A protein surface that mixes exposed hydrocarbon with arginines and open loop backbone poses a chemical problem: a binder must cover the nonpolar parts while replacing the water that it strips from the polar ones. Here the surface belonged to holo-[acyl-carrier-protein] synthase from Lachnospiraceae, and the binder was an antibody Fv. All structures and binding effects described here were computed, not measured.

Target sequence: MILGIGCDLLEIGRMERLLRRRTGLNRIFTERELSHAAGRSAVLAGDFCVKEALSKAFGTGLSAFSLPEVEVLRDPAGKPYVVLYGRARALYERLGGRRILVSISDTRELVMAQALLEG

Starting design: VH: QVQLVQSGAEVKKPGASVKVSCKASGYDIEVTKMNWMRQAPGQGLEWMGWIFEFADKTTYADKFQGRVTFTLDTSISTAYMELSRLRSDDTAVYYCARLGAKDDFSNDDDSIWGQGTLVTVSS VL: DVVMTQSPLSLPVTLGQPASISCRSSQSLLQGNRISLLHWYLQKPGQSPQLLIYLESNRASGVPDRFSGSGSGTDFTLKISRVEAEDVGVYYCMQNVYDIYTFGQGTKLEIK

Predicted starting complex, target first:
């Protein structure tokens, strides 16, 4: 059963500007996300869009958990998936979640992500 | 020590515009949502909307759509709310607040309100 | 459009007695039948509002245990087991489903 779906769009240039400031990144990203991206703005922009899309799929928005509590990783084939911590994990379990599916797509200027919560 | 410090009281005539500033210290306003509320004398709280600059998203409550604009100047850590075509019933205390960006509501640090800005609209 | 309705709007209480404030939402605030996105704020005289209860029943930091919240997705109650003088102010419920925020009308608590 689908419990929720969400999507999000972000201009990659916004992530480029945030990276140049080199502050505030740990309020958004985990060390593994930062290490995997290795300074690539489009990768981090996609990771952020997944976090936002998932907040919409939960129906709570971002007020119920912190952004690093949704960790966006890649499997060996390069497919994105999420790992949840803290309140994000507690919320997922309270909502009756059994699986989260995510997808990321980008152009030179935009990234989009979708998240689907199954119960 | 997170703080939101707002600009001072203003007196305006009907038909004018007002721009209230909200300076943040102790955190990064670009990567969190900034909410705006108002409270008319003797009345309850009314949500006006929010801006999340990094996400390039702004939401206005329906009542204010078309009259209100939220902006940020991240270089000086300051949020702005501008309300146009003022009427006498826009007389209120206006608040900026960070309401729901924190990952743990058991810590009050995430519910931070400015001190309020009285805007009086009178002829 | 979610409408939040509080009752009573004025609540005179005797010091040391219990108090109860109701809040009703026009739509369910439950997500997945488990989590209600309903919060309570207290605005003391001359002050900015402060968070009291979040997610239906969790007390914010520094809030005494005489405050408790409960609810059922559309019907919510804030209880004060023994009212003290510092509890005077206006209480608001607020919902934030999908980060769209709606306050109740407020309940003014006074010592009689």

Residues were numbered sequentially along each chain, not by an antibody convention. In the starting model, heavy-chain Phe54 in CDR-H2 lay among target Leu10, Arg14, Met15, Leu18 and Phe48, while nearby acidic heavy-chain residues paired with target Arg14 and Arg21. The light chain met the target loop from Gly59 to Ser63 and the helix bearing Arg94.

Light-chain Q31Y, in CDR-L1, left predicted affinity about the same. The glutamine had only grazed the target, whereas the tyrosine lay against target Phe58 and Gly59 and hydrogen-bonded to the backbone of Ala57. Heavy-chain Phe105 meanwhile lost its contact with target Ser63, which may have offset these additions. The starting design was retained.

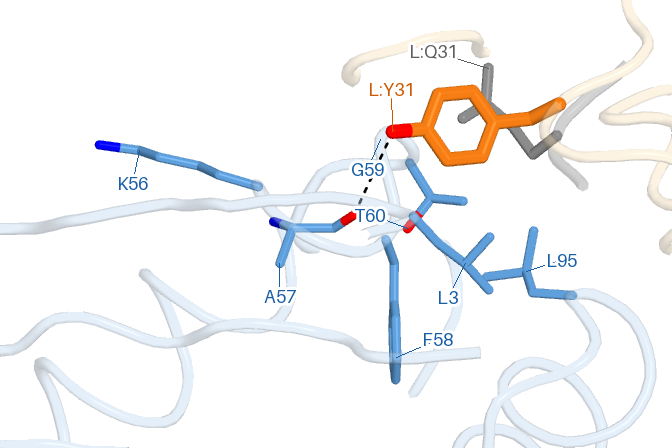
Light-chain Q31Y near target Ala57, Phe58 and Gly59, with the old side chain in gray, the new one in orange and target residues in blue. These views use one predicted model apiece and draw its polar contacts as dashes; only those that persist from model to model count as bonds in the text.

Heavy-chain D28N, in CDR-H1, was predicted to boost binding. The aspartate had formed a salt bridge with target Arg21; the asparagine instead hydrogen-bonded to target Thr23, including its backbone. An amide can donate hydrogen bonds as well as accept them, which probably suited this loop. Target Arg21 also gained a hydrogen bond with heavy-chain Thr74, and heavy-chain Val31 reached target Arg27. This variant became the best design so far.

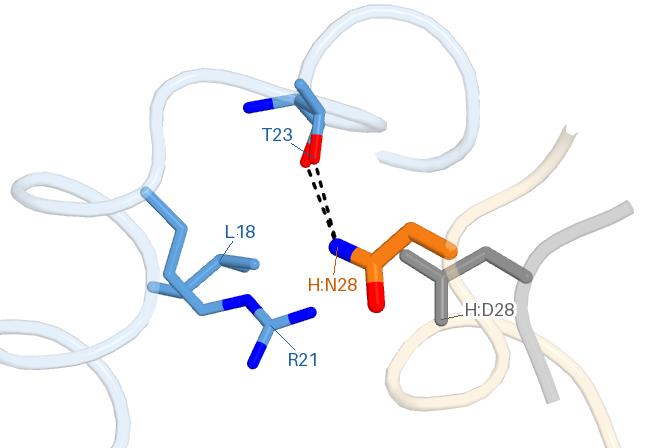
Heavy-chain D28N with target Leu18, Arg21 and Thr23.

With heavy-chain A101V added in CDR-H3, the modelled interaction got stronger. Neither alanine nor valine touched the target consistently, so direct contacts did not explain the result. The branched side chain may have restricted the loop's shape. Elsewhere, heavy-chain Phe52 gained contact with target Leu67, and heavy-chain Asp56 no longer sat near the like charge of target Glu11. The mutation was carried forward.

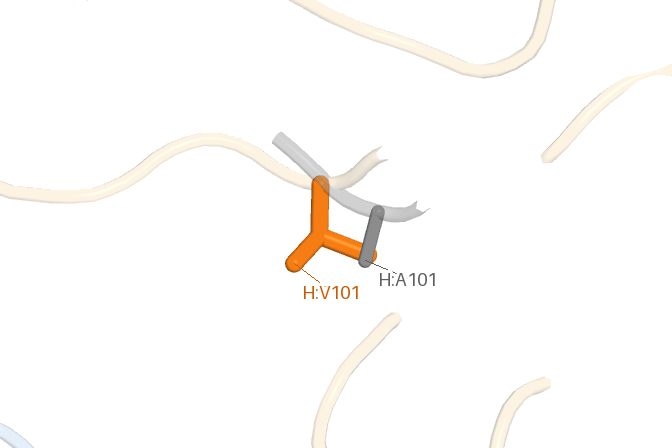
Heavy-chain A101V, with no target residue close enough to be drawn.

The predicted effect of heavy-chain K33Y, in CDR-H1, was strongly negative. The lysine's hydrogen bond to target Ser63 gave way to a ring resting against Leu62 and Ser63. Contacts shifted across both antibody chains, and although some were gained, light-chain Leu30, Leu37 and Leu55 parted from target Arg94, Ala64 and Arg87, respectively. A rigid ring may have fitted this loop less well than a flexible amine. Lysine was kept.

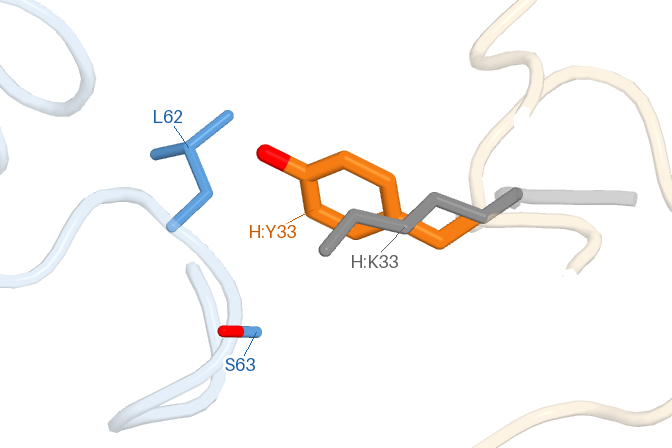
Heavy-chain K33Y beside target Leu62 and Ser63.

For light-chain L30D/Q31I, in CDR-L1, predicted affinity rose. Light-chain Leu30 had leaned on target Arg94, and the aspartate engaged that residue through a backbone hydrogen bond. The isoleucine replaced a loosely touching glutamine, settled against target Arg87 and Leu91, and formed a hydrogen bond between its backbone and that of Leu91. Heavy-chain Lys33 also switched its hydrogen bond from target Ser63 to the backbone of Leu62. CDR-L1 appeared better seated on the helix, though neither mutation could be credited alone. Both entered the best design so far.

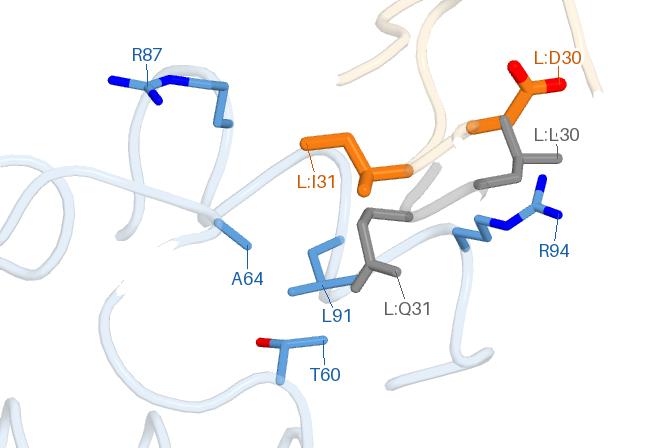
Light-chain L30D/Q31I with target Arg87, Leu91 and Arg94.

Combining heavy-chain F52R with light-chain I31F made the modelled interaction much weaker. The arginine formed a salt bridge with target Glu52 but gave up the nonpolar contacts that the original ring had made with target Leu62 and Leu67. Light-chain Phe31 rested on target Thr60, without the isoleucine's hold on Arg87 and Leu91. Either loss could have been responsible, and neither mutation was adopted.

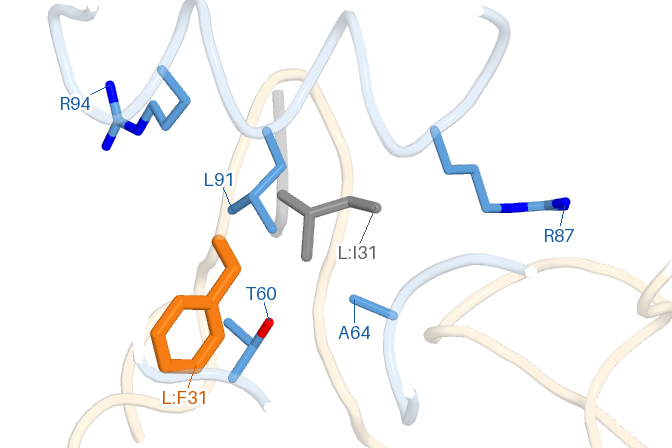
Light-chain I31F among target Thr60, Ala64, Arg87, Leu91 and Arg94.

Heavy-chain F54Y was predicted to diminish binding sharply. Both rings touched the same target residues: Leu10, Arg14, Met15, Leu18, Ile28 and Phe48. The likely cost was placing a hydroxyl in this largely nonpolar pocket, where it would shed water without gaining a hydrogen bond. Heavy-chain Lys33 also lost its bond to the backbone of target Leu62. Phenylalanine stayed.

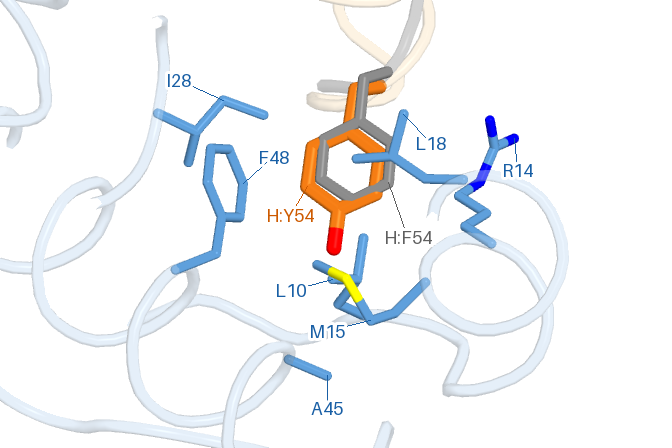
Heavy-chain F54Y surrounded by target Leu10, Arg14, Met15, Leu18, Ile28 and Phe48.

With light-chain L37Y, in CDR-L1, predicted affinity fell steeply. The leucine had touched target Ala64; the tyrosine kept that contact, hydrogen-bonded to the Ala64 backbone and reached target Arg87. However, light-chain Asp30 and Ile31 lost their backbone hydrogen bonds to the target helix, and Ile31 separated from Arg87. The larger ring seemed to gain its contacts by displacing its neighbors, and the variant was set aside.

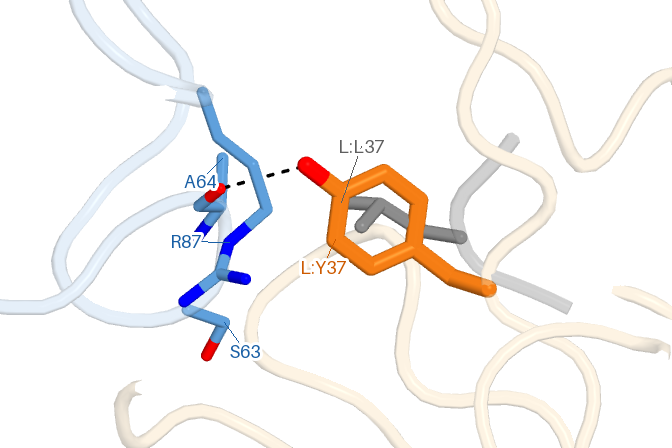
Light-chain L37Y next to target Ser63, Ala64 and Arg87.

Light-chain I31D had a large negative predicted effect. The aspartate only brushed target Thr60, Ala64 and Leu91, reproducing neither the isoleucine's close fit against Arg87 and Leu91 nor its backbone hydrogen bond. Light-chain Asp30 also lost its bond to target Arg94. Despite the nearby arginines, this spot apparently suited branched hydrocarbon better than a carboxylate of similar size. Isoleucine was retained.

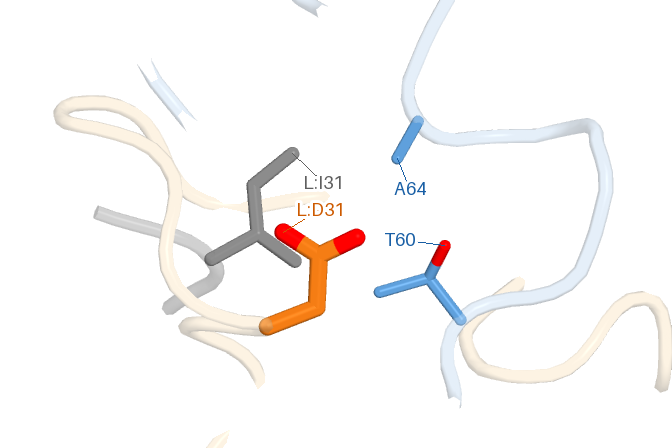
Light-chain I31D near target Thr60 and Ala64, with the old binder laid onto the new pose.

Light-chain Y98N, in CDR-L3, made little difference to the modelled interaction. The tyrosine had rested against target Thr60, while the asparagine made only glancing contact with Thr60 and Ser63. The ring therefore seemed to contribute little at this position. The best design so far was unchanged.

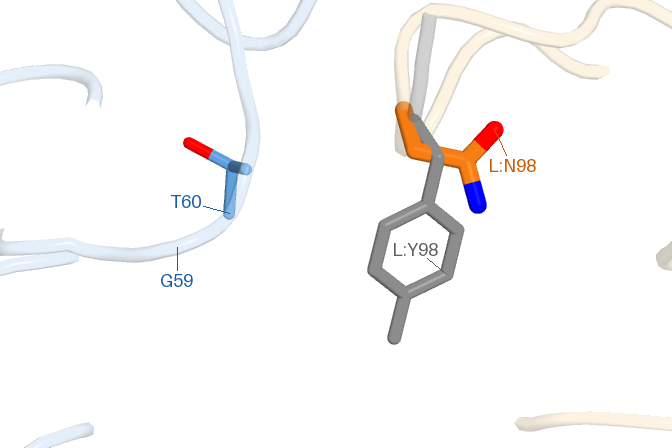
Light-chain Y98N beside target Gly59 and Thr60.

The CDR-L1 mutation light-chain G32D was predicted to diminish binding. The aspartate touched target Ala90 more fully than the glycine had, but light-chain Asn33 lost its own contact with Ala90, and light-chain Ile31 lost its backbone hydrogen bond to target Leu91. Glycine may have allowed a loop shape that positioned both neighbors, and it was kept.

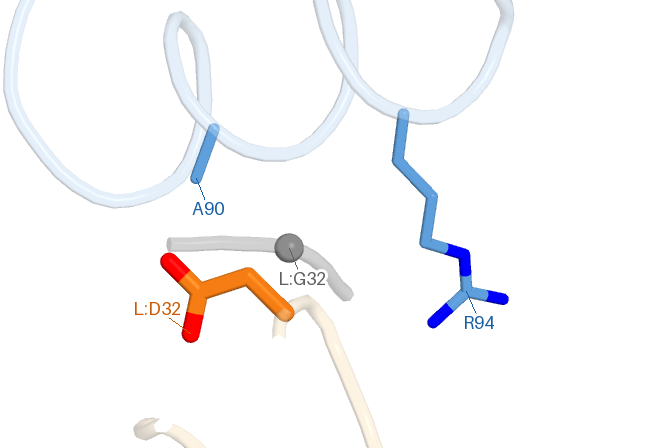
Light-chain G32D with target Ala90 and Arg94.

Under light-chain Y101Q, in CDR-L3, predicted affinity held roughly steady. The tyrosine had both lain against target Ser63 and hydrogen-bonded to it, and the glutamine preserved only the hydrogen bond. At target Arg14, a salt bridge from heavy-chain Asp56 disappeared while a backbone hydrogen bond with heavy-chain Phe54 appeared, perhaps an even exchange. The mutation was not carried forward.

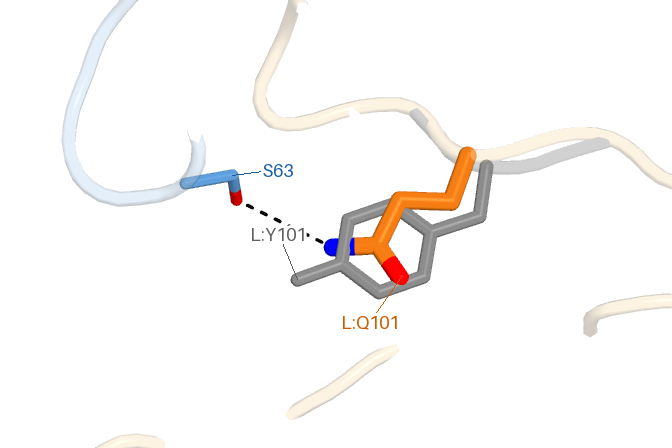
Light-chain Y101Q next to target Ser63.

The predicted effect of heavy-chain F105W, in CDR-H3, was essentially neutral. Tryptophan covered the same target residues as phenylalanine, namely Pro68, Glu69 and Tyr85. This patch appeared to have room for a larger ring but offered it no new partner, so phenylalanine remained.

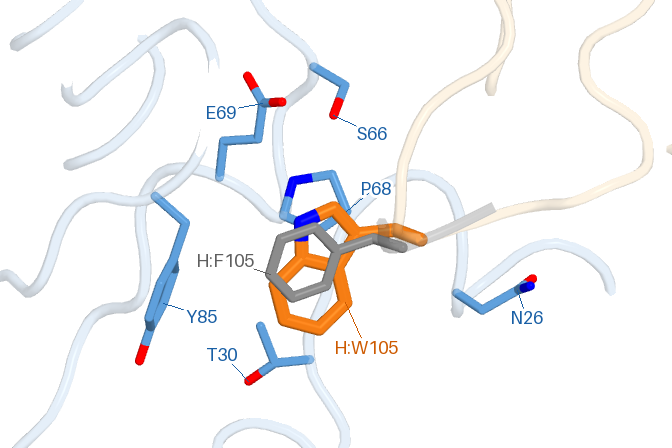
Heavy-chain F105W with target Pro68, Glu69 and Tyr85.

Heavy-chain D108N, also in CDR-H3, left the modelled interaction about as strong as before. The aspartate's salt bridge to target Arg27 was lost, and the asparagine merely skimmed target Ser66. The ion pair may have returned little more than the cost of removing water from its charges. The best design so far kept its aspartate.

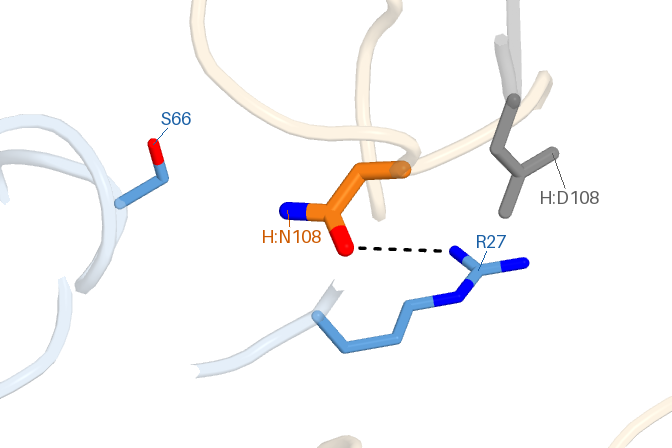
Heavy-chain D108N near target Arg27 and Ser66.

Heavy-chain A55S together with light-chain Y101F produced no clear change in predicted affinity. The serine hydrogen-bonded to target Glu52, which the alanine had scarcely reached. The phenylalanine stayed against target Ser63 but lacked the hydroxyl for the tyrosine's hydrogen bond. The gain and loss may have cancelled, or both may have been minor. Neither mutation was retained.

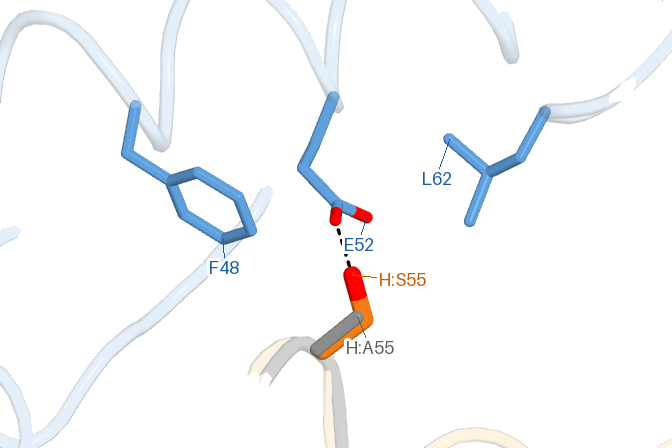
Heavy-chain A55S among target Phe48, Glu52 and Leu62.

The best design overall combined heavy-chain D28N/A101V with light-chain L30D/Q31I. Its predicted binding was far stronger than that of the starting design, and its interface was modelled with confidence.

Final design: VH: QVQLVQSGAEVKKPGASVKVSCKASGYNIEVTKMNWMRQAPGQGLEWMGWIFEFADKTTYADKFQGRVTFTLDTSISTAYMELSRLRSDDTAVYYCARLGVKDDFSNDDDSIWGQGTLVTVSS VL: DVVMTQSPLSLPVTLGQPASISCRSSQSLDIGNRISLLHWYLQKPGQSPQLLIYLESNRASGVPDRFSGSGSGTDFTLKISRVEAEDVGVYYCMQNVYDIYTFGQGTKLEIK

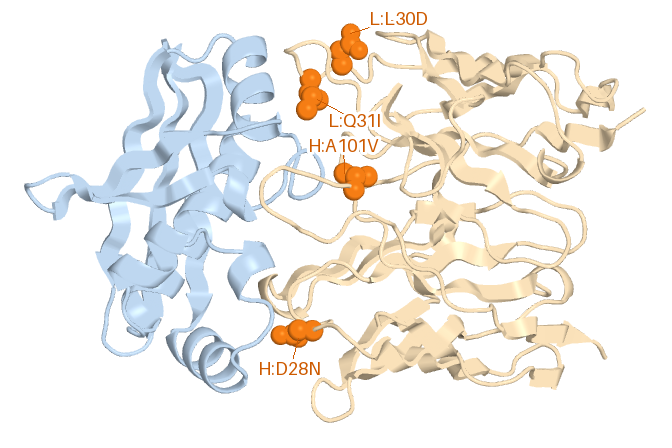
The whole final complex, with the target in pale blue, the binder in pale orange and the side chains that differ from the start as orange spheres.

Taken together, the predictions favored closely fitted nonpolar side chains supported by hydrogen bonds to the target backbone. The clearest preferences were phenylalanine over tyrosine at heavy-chain position 54, in the pocket around target Met15 and Phe48, and isoleucine over aspartate at light-chain position 31, against target Arg87 and Leu91. That isoleucine did best with light-chain Asp30, Gly32 and Leu37 in place. In the heavy chain, the models favored a neutral amide at position 28 beside target Thr23, lysine at 33 beside target Leu62 and, apparently indirectly, valine at 101. Heavy-chain Phe52 covered target Leu62 and Leu67, although it was never varied alone.

The models were more permissive at light-chain positions 98 and 101 and heavy-chain positions 105 and 108, each of which tolerated the substitutions tried. They disfavored a hydroxyl in the nonpolar pocket, a carboxylate at light-chain position 31 or 32, and tyrosine at heavy-chain position 33 or light-chain position 37, where new local contacts came with the loss of others between CDR-L1 and the target helix.